Designing an antibody Fv against ribosomal protein uL29

The target is uL29, a protein of the large ribosomal subunit, from the TACK group of archaea.

Target sequence: MPLVRLSELREMDRKSLEDKLLELKRELFRVRVQKAVSGQLDNPSVEKELRKSIARVLTVMRERGYIKPRRRL

Starting Fv: VH: EVKLVESGGGLVAPGGSLKLSCAASGFNFKNSAMSWVRQTPEKRLEWVAYIFGFINLTYYPDTVKGRFTISRDNAKNTLYLQMSSLKSEDTAIYYCIRIGTSDSYWGQGTTLTVSS VL: DVLMTQTPLSLPVSLGDQASISCRSSQTLIYDPELANFEWYLQKPGQSPKLLIYRISNRASGVPDRFSGSGSGTDFTLKISRVEAEDLGVYYCFQDHFTQFTFGGGTKLEIK

Predicted structure:
Amino acid sequence: MPLVRLSELREMDRKSLEDKLLELKRELFRVRVQKAVSGQLDNPSVEKELRKSIARVLTVMRERGYIKPRRRL
Amino acid sequence: EVKLVESGGGLVAPGGSLKLSCAASGFNFKNSAMSWVRQTPEKRLEWVAYIFGFINLTYYPDTVKGRFTISRDNAKNTLYLQMSSLKSEDTAIYYCIRIGTSDSYWGQGTTLTVSS
Amino acid sequence: DVLMTQTPLSLPVSLGDQASISCRSSQTLIYDPELANFEWYLQKPGQSPKLLIYRISNRASGVPDRFSGSGSGTDFTLKISRVEAEDLGVYYCFQDHFTQFTFGGGTKLEIK
């Protein structure tokens, strides 16, 4: 199961999406701090799943014009 | 309106077990991070368990690690705290908490007393 | 391992006074609008704690503007510009910046 489904995100209003993005970023920070302190995570895939979840939230926010399109190289 | 109602507290002998429940309504439960915090008779607040809203990512302080288990049933909008090997220092009011980025809602608490 | 040390433990005031409560963390919290997980709670007599300030300086909904939070690094302060009777109770600082979430020991605001 993905951490966050696009269908669920697409039913959220702007404030809910902004709050979710912040929650995920904070959780990613906690995971990174734990990794830095202990040298490893109990579940190594958590950081990657959190990054994917953040990307999904950003995708929905960009689709709705809440944030600027990403720059591409 | 966010509503959190804890239940399951009571009197337990040392070494015993008890499971607390928290019925939640008024918000998207499955997407919300949740926590248990206890208040000791000395009025100190102590965090005892955290569960992230999207995955079974949980944190515990060393004081309860291995004895307490936080879990959730998203179909029933219910948060749980399974407690075992209870000690007198676990005596407290236990609060269920919905954690947000700009808000935080606490239930009214349920009292656990661990006494001979 | 993050200790949160509040001072004073008891703060007697007269109504209308300014009040200032300090909280010091044993580890530096990152100053960032998104990552600063530092909060103040008020527990009035007979009630559960309620969020007062989130992310260091943001008032929670319904919190009067006489409350202000500030700080960075290890040192954080809650100020009440004019204490009112409804402000009495125990104030707690809280951090969930790391995976060990901790409260300060509390500061009792009371009328002298």
């Amino acid at each position: 199961m993905p951490l966050v489904r696009l269908s669920e995100l697409r039913e959220m209003d702007r404030k809910s999406l902004e709050d979710k993005l912040l929650e995920l970023k904070r959780e990613l920070f906690r995971v990174r701090v734990q990794k830095a302190v202990s040298g490893q995570l109990d579940n190594p895939s958590v950081e990657k799943e959190l990054r994917k979840s953040i990307a999904r939230v950003l995708t929905v926010m960009r689709e709705r014009g809440y944030i600027k399109p990403r720059r591409r190289l | 309106e966010v509503k959190l109602v804890e239940s399951g507290g009571g009197l337990v002998a040392p070494g015993g077990s008890l499971k607390l429940s928290c019925a939640a309504s008024g918000f998207n439960f499955k997407n919300s991070a949740m926590s248990w915090v206890r208040q000791t008779p000395e009025k100190r607040l102590e965090w005892v368990a955290y569960i992230f809203g999207f995955i079974n990512l949980t944190y515990y302080p060393d004081t309860v690690k291995g004895r307490f288990t936080i879990s959730r049933d998203n179909a029933k909008n219910t948060l749980y705290l399974q407690m075992s090997s209870l000690k007198s220092e676990d005596t407290a009011i236990y609060y269920c908490i919905r954690i947000g980025t700009s808000d935080s809602y606490w239930g009214q608490g349920t009292t656990l007393t661990v006494s001979s | 391992d993050v200790l949160m040390t509040q001072t004073p433990l008891s703060l007697p005031v007269s109504l209308g006074d300014q009040a200032s409560i300090s909280c010091r963390s044993s580890q530096t919290l990152i100053y960032d609008p998104e990552l600063a997980n530092f909060e103040w709670y008020l527990q009035k007599p007979g009630q559960s704690p309620k969020l007062l300030i989130y992310r260091i300086s943001n008032r929670a909904s319904g919190v009067p503007d006489r409350f202000s939070g500030s700080g960075s690094g290890t040192d954080f302060t809650l100020k009440i510009s004019r204490v009112e009777a409804e402000d009495l109770g125990v104030y707690y600082c809280f951090q969930d910046h790391f995976t060990q979430f901790t409260f300060g020991g509390g500061t009792k605001l009371e009328i002298k």

The site is mostly helical, running from charged K15, D19 and K20, past E23, L24 and E27, to F29, R30, V33 and V37. The N-terminal loop and E8 complete it. Binder residues are marked HC for heavy chain or LC for light chain, and unmarked residues are the target's. Numbering is sequential along each chain.

All structures and effects on binding here come from a structure prediction model, not from experiments. Each candidate is built on the running best, and its mutations carry forward only if it improves on that design.

We begin in CDR-H3, where HC T101 hydrogen-bonds to D19 and rests against L22 and E23. Is binding preserved, improved, or reduced following T to V at HC position 101?

Result: Improved, in the prediction, so valine stays. It touches the same residues, and HC S102 takes up hydrogen bonding to D19. A methyl in place of the hydroxyl may suit the surface around L22 while the neighbour satisfies the aspartate.

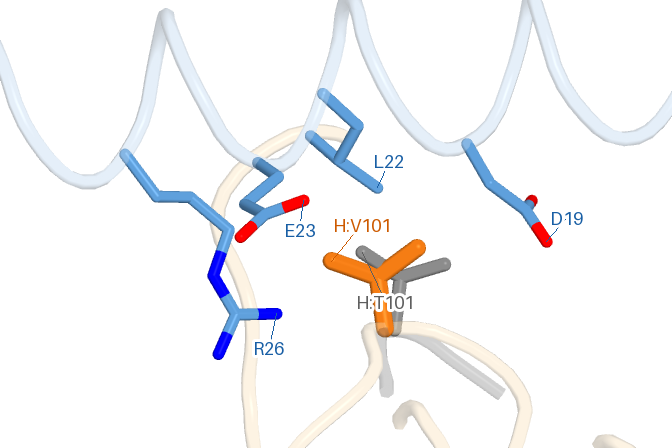
T to V at HC 101 beside D19, L22, E23 and R26, with the old side chain gray, the new one orange and target residues blue. Throughout, dashed lines are the polar contacts of just the one model drawn; only those that persist from model to model count as bonds in the text.

LC F98 lies against F29, and its backbone hydrogen-bonds to R30. Is the candidate with F to H at LC position 98 predicted to be the better binder?

Result: No, predicted comparable. Histidine touches F29 and V33 without the backbone bond, so one ring seems to serve about as well as the other.

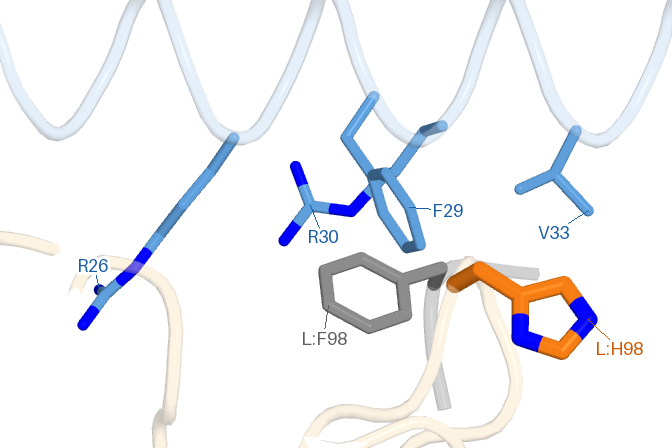
F to H at LC 98, with F29, R30 and V33.

HC Y50 hydrogen-bonds to E27, and HC V101 touches D19, L22 and E23. Do Y to N at HC position 50 and V to N at HC position 101 give a stronger or weaker binder than the running best?

Result: Weaker, as modelled. The pose shifts and HC N50 loses steady contact. HC N101 bonds to D19 and touches L22, while HC S102 lets go of D19. Asparagine is probably too short to replace the tyrosine, though either mutation could contribute.

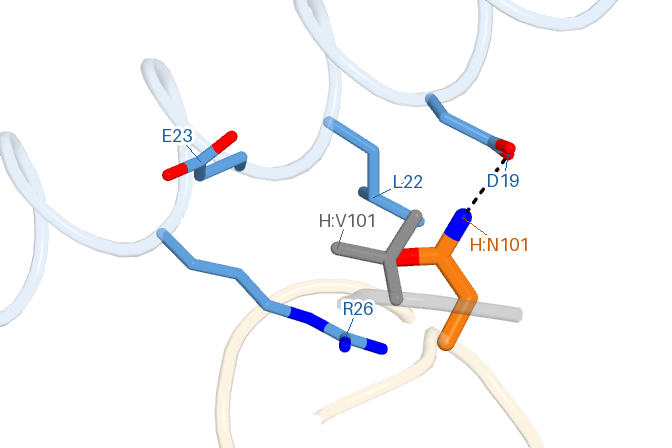
V to N at HC 101, with D19, L22, E23 and R26.

HC K30 forms a salt bridge with E8, and LC F98 meets F29 and R30. With K to R at HC position 30 and F to A at LC position 98, would binding suffer?

Result: No, predicted binding actually improves, and both are kept. HC R30 retains the bridge, hydrogen-bonds to the backbone of P2 and L3, and lies against R5 despite their like charges. LC A98 keeps the old contacts and adds V33, suggesting that no ring is needed. We cannot credit either alone.

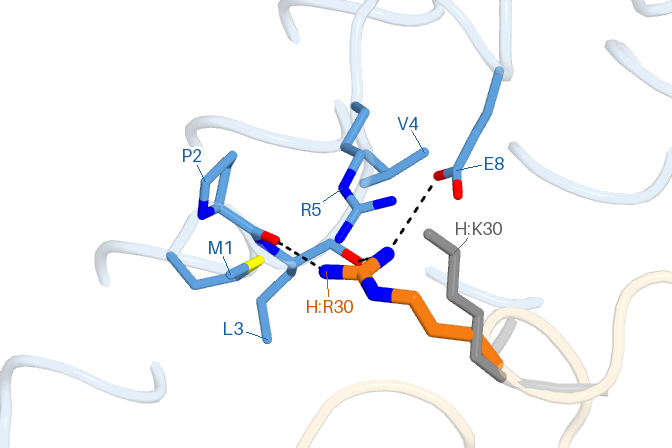
K to R at HC 30, with P2, L3, R5 and E8.

HC A33 only grazes E23, and HC G53 has no lasting contact. Are A to V at HC position 33 and G to Y at HC position 53 worth pursuing?

Result: Yes, this candidate is predicted to bind better and becomes the running best. HC V33 settles against E23. HC Y53 contacts L3, E23 and L24 and hydrogen-bonds to K20 and E23. Together they probably fill empty space, with tyrosine offering a ring to the leucines and a hydroxyl to the charged groups.

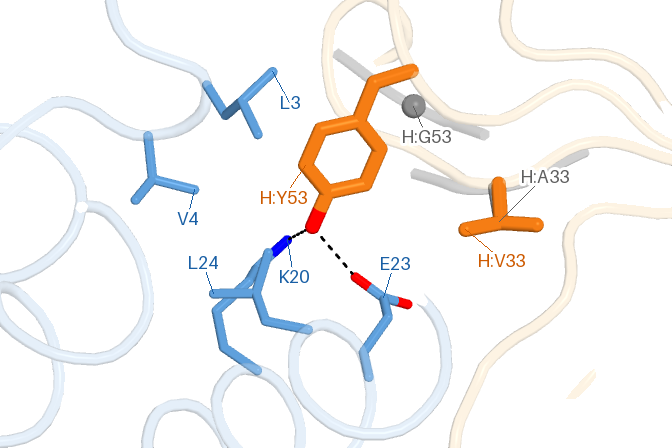
G to Y at HC 53 and A to V at HC 33, with L3, K20, E23 and L24.

HC I55 touches L3, HC I99 brushes E23, and LC T99 skims V33, Q34 and V37. Is binding preserved, improved, or reduced following I to N at HC position 55, I to M at HC position 99 and T to I at LC position 99?

Result: Improved, as computed, and all three carry forward. LC I99 nestles against R30, V33, Q34 and V37, whereas HC N55 loses contact and HC M99 still only brushes E23. A larger nonpolar group beside the target's valines is the likeliest explanation, though it is not tested alone.

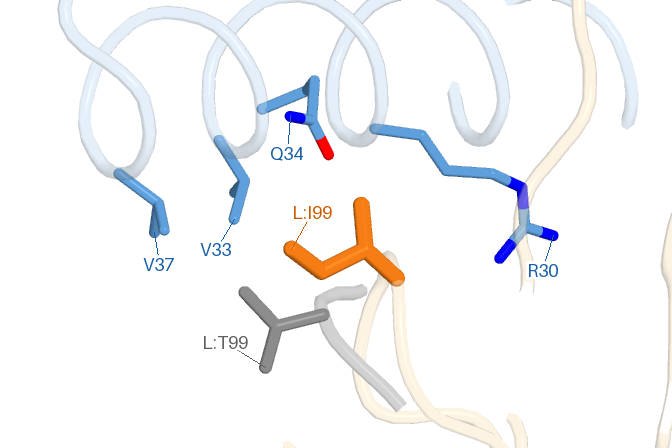
T to I at LC 99, with R30, V33, Q34 and V37.

HC N31 hydrogen-bonds to the backbone of L3 and, through its own backbone, to K20. Is the candidate with N to A at HC position 31 predicted to be the better binder?

Result: No, predicted comparable. The K20 bond survives, as it needs no side chain, and the lost L3 bond appears dispensable.

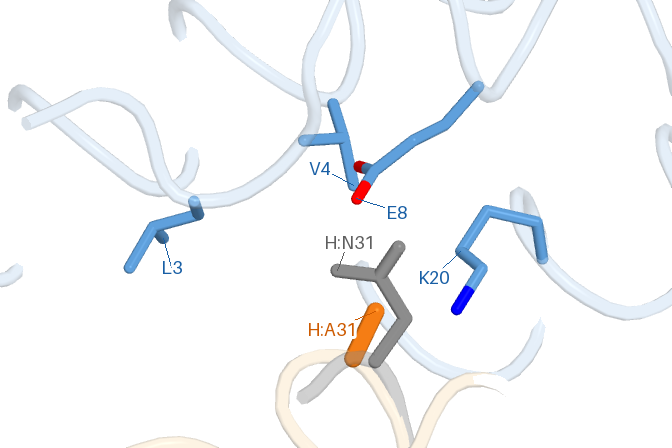
N to A at HC 31, with L3, V4, E8 and K20.

LC E34 makes a salt bridge with K25. Does E to R at LC position 34 give a stronger or weaker binder?

Result: Neither, it is modelled about on par with the running best. Reversing the charge removes the bridge and leaves arginine grazing L22, while HC S102 gains a bond to K15. The bridge may be worth little, or its loss may be offset.

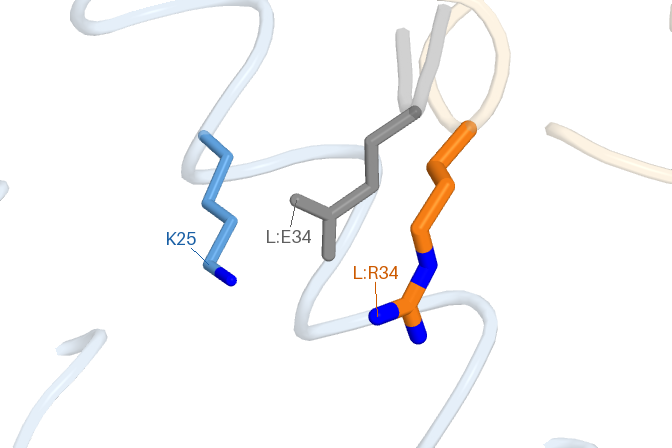
E to R at LC 34, with K25.

HC M99 only just reaches E23. With M to N at HC position 99, would binding suffer?

Result: No, it is expected to hold steady. Asparagine makes the same faint contact, which probably explains why the change in polarity matters little.

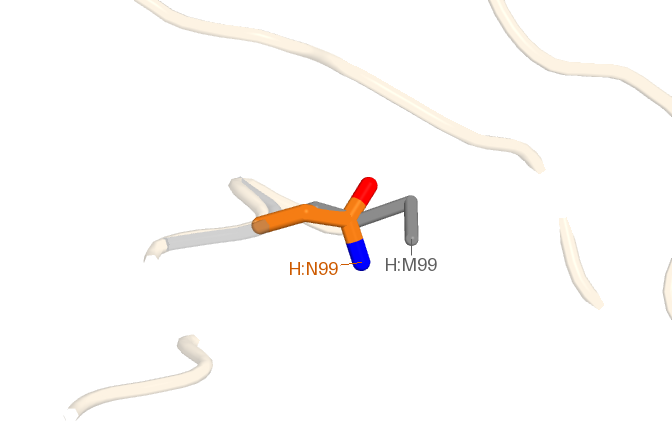
M to N at HC 99, with no target residue near enough to draw.

HC R30 engages P2, L3, R5 and E8, and HC N31 bonds to L3 and K20. Are R to S at HC position 30 and N to T at HC position 31 worth pursuing?

Result: Not for binding, which is predicted to be about unchanged. HC S30 has no stable contact, and HC T31 keeps only the backbone bond to K20. The arginine's network evidently looks more important than it is.

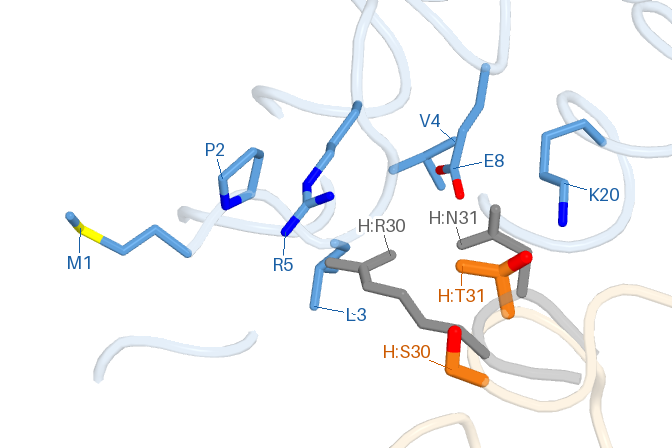
R to S at HC 30 and N to T at HC 31, with P2, L3, R5, E8 and K20.

HC N31 again starts bonded to L3 and K20, and HC V101 rests on D19, L22 and E23. Is binding preserved, improved, or reduced following N to I at HC position 31 and V to N at HC position 101?

Result: Preserved, in the model. HC I31 keeps the K20 bond and touches V4 and E8, while HC N101 hydrogen-bonds to D19 and R26. These bonds may compensate for losing valine, hinting that the earlier asparagine pair suffered mainly from losing HC Y50.

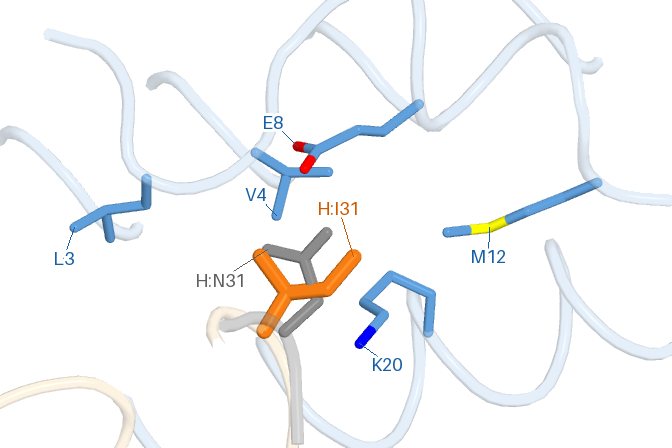
N to I at HC 31, with L3, V4, E8 and K20.

HC Y53 engages L3, K20, E23 and L24, and the framework residue LC Y54 hydrogen-bonds to K15. Are Y to H at HC position 53 and Y to P at LC position 54 predicted to give the better binder?

Result: No, predicted worse. HC H53 keeps only a bond to E23, and LC P54 loses K15. Lost packing against the leucines may be responsible, but so may proline, which can also distort a framework.

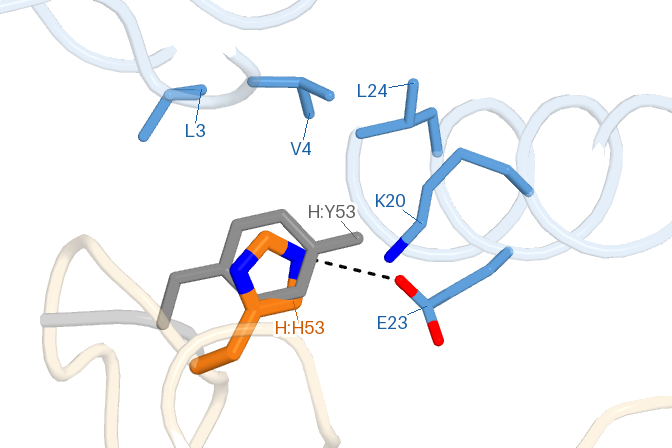
Y to H at HC 53, with L3, K20, E23 and L24.

LC L35 lies against K25, R26 and F29, and LC R55 against L22. Do L to S at LC position 35 and R to K at LC position 55 give a stronger or weaker binder?

Result: Neither, the prediction is about level. LC S35 loses steady contact, and LC K55 merely brushes L22 and R26. The contacts do not explain why this costs so little.

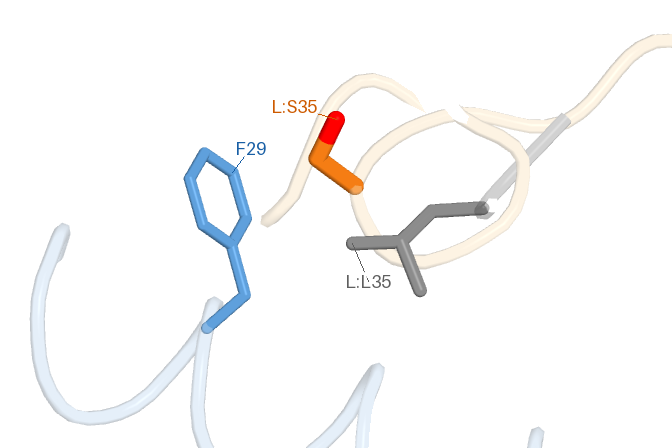
L to S at LC 35 beside F29, with the old binder laid onto the new pose.

HC R30 engages the N-terminal loop and E8, HC N31 bonds to L3 and K20, and HC F52 rests on E27 and L50. With R to W at HC position 30, N to K at HC position 31 and F to V at HC position 52, would binding suffer?

Result: Yes, predicted binding suffers. HC W30 touches only R5, HC K31 takes over the E8 bridge, and HC V52 loses L50. Since HC positions 30 and 31 tolerate other changes, suspicion falls on the missing HC F52 ring, without proof.

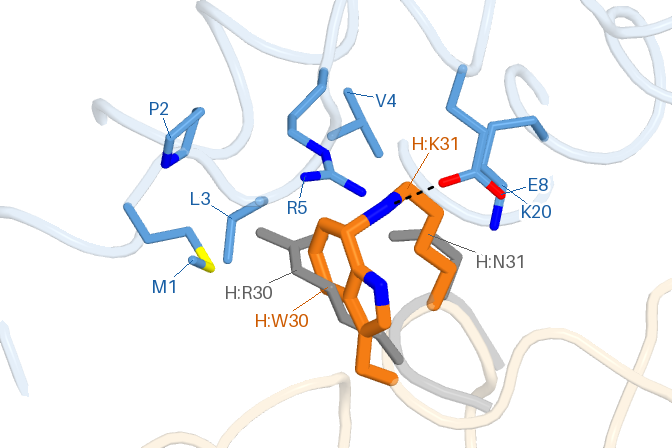
R to W at HC 30 and N to K at HC 31, with L3, R5, E8 and K20.

HC R30 still contacts P2, L3, R5 and E8, and LC R55 touches L22. Are R to Y at HC position 30 and R to K at LC position 55 worth pursuing?

Result: Not for binding, which is computed to be much the same. HC Y30 touches M1 and bonds to the P2 backbone, and LC K55 stays on L22. Again the E8 bridge seems optional.

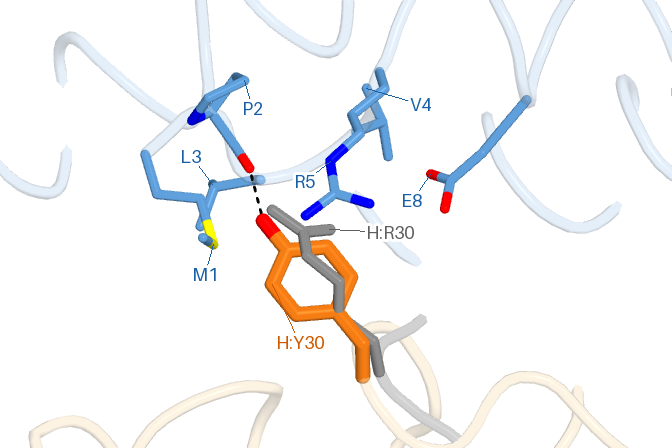
R to Y at HC 30, with M1, P2, R5 and E8.

HC Y50 lies against E27 and R30 and hydrogen-bonds to both, while HC F52 meets E27 and L50. Is binding preserved, improved, or reduced following Y to R at HC position 50 and F to Y at HC position 52?

Result: Reduced, in the prediction. HC R50 forms a salt bridge with E27 but brings positive charge close to the target's R30. HC Y52 adds contacts with E23 and L24, while HC Y53 loses L24. Repulsion is a plausible cause, as is crowding between the tyrosines.

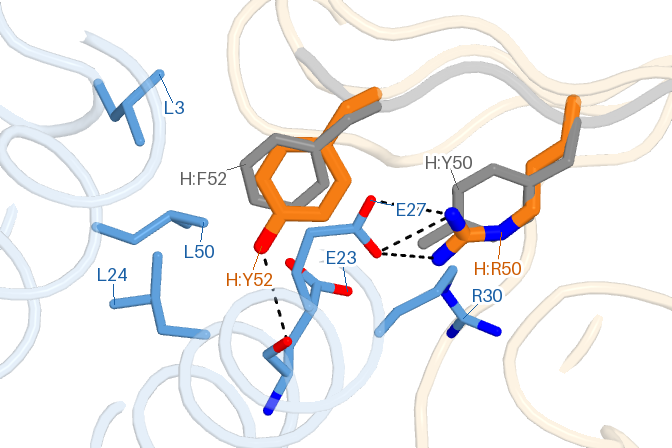
Y to R at HC 50 and F to Y at HC 52, with E23, L24, E27, R30 and L50.

HC S102 hydrogen-bonds to D19, and LC F101 leans on R30. Are S to Y at HC position 102 and F to V at LC position 101 predicted to give the better binder?

Result: No, predicted worse. HC Y102 touches K15 and D19 without the hydrogen bond, LC V101 falls short of R30, and LC A98 shifts its backbone bond from R30 to Q34. A looser hold on either D19 or R30 could account for it.

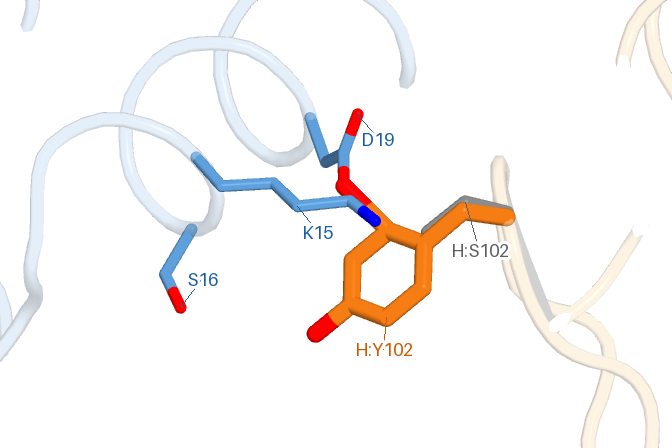
S to Y at HC 102, with K15, S16 and D19.

The overall best is therefore the sixth candidate, predicted to bind far better than the start, with a confidently modelled interface. It carries HC R30, HC V33, HC Y53, HC N55, HC M99, HC V101, LC A98 and LC I99.

Final Fv: VH: EVKLVESGGGLVAPGGSLKLSCAASGFNFRNSVMSWVRQTPEKRLEWVAYIFYFNNLTYYPDTVKGRFTISRDNAKNTLYLQMSSLKSEDTAIYYCIRMGVSDSYWGQGTTLTVSS VL: DVLMTQTPLSLPVSLGDQASISCRSSQTLIYDPELANFEWYLQKPGQSPKLLIYRISNRASGVPDRFSGSGSGTDFTLKISRVEAEDLGVYYCFQDHAIQFTFGGGTKLEIK

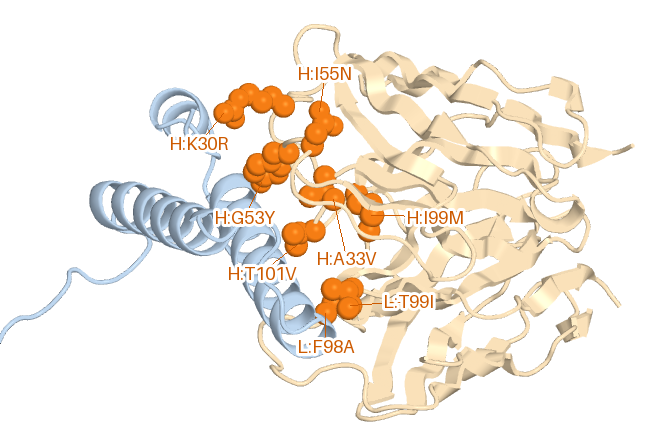
The whole final complex, with the target pale blue, the binder pale orange and side chains that differ from the start as orange spheres.

So what does this target want? Most mutations come in groups, so single assignments remain inferences. The predictions favor aromatic residues in CDR-H2: HC Y50 at E27 and R30, HC F52 reaching L50, and HC Y53 among L3, K20, E23 and L24, with HC V33 alongside. They favor a compact side chain at HC position 101, valine over threonine, next to HC S102 bonding to D19. Around the target's R30, they favor small LC A98, nonpolar LC I99 and aromatic LC F101, while LC D96, never varied, supplies a salt bridge.

HC positions 30, 31 and 99 and LC positions 34, 35 and 55 appear more forgiving. The predictions argue against shrinking the rings at HC positions 50, 52 and 53 or LC position 101, and against placing positive charge beside the target's R30. They also suggest caution with proline at LC position 54 and bulk at HC position 102.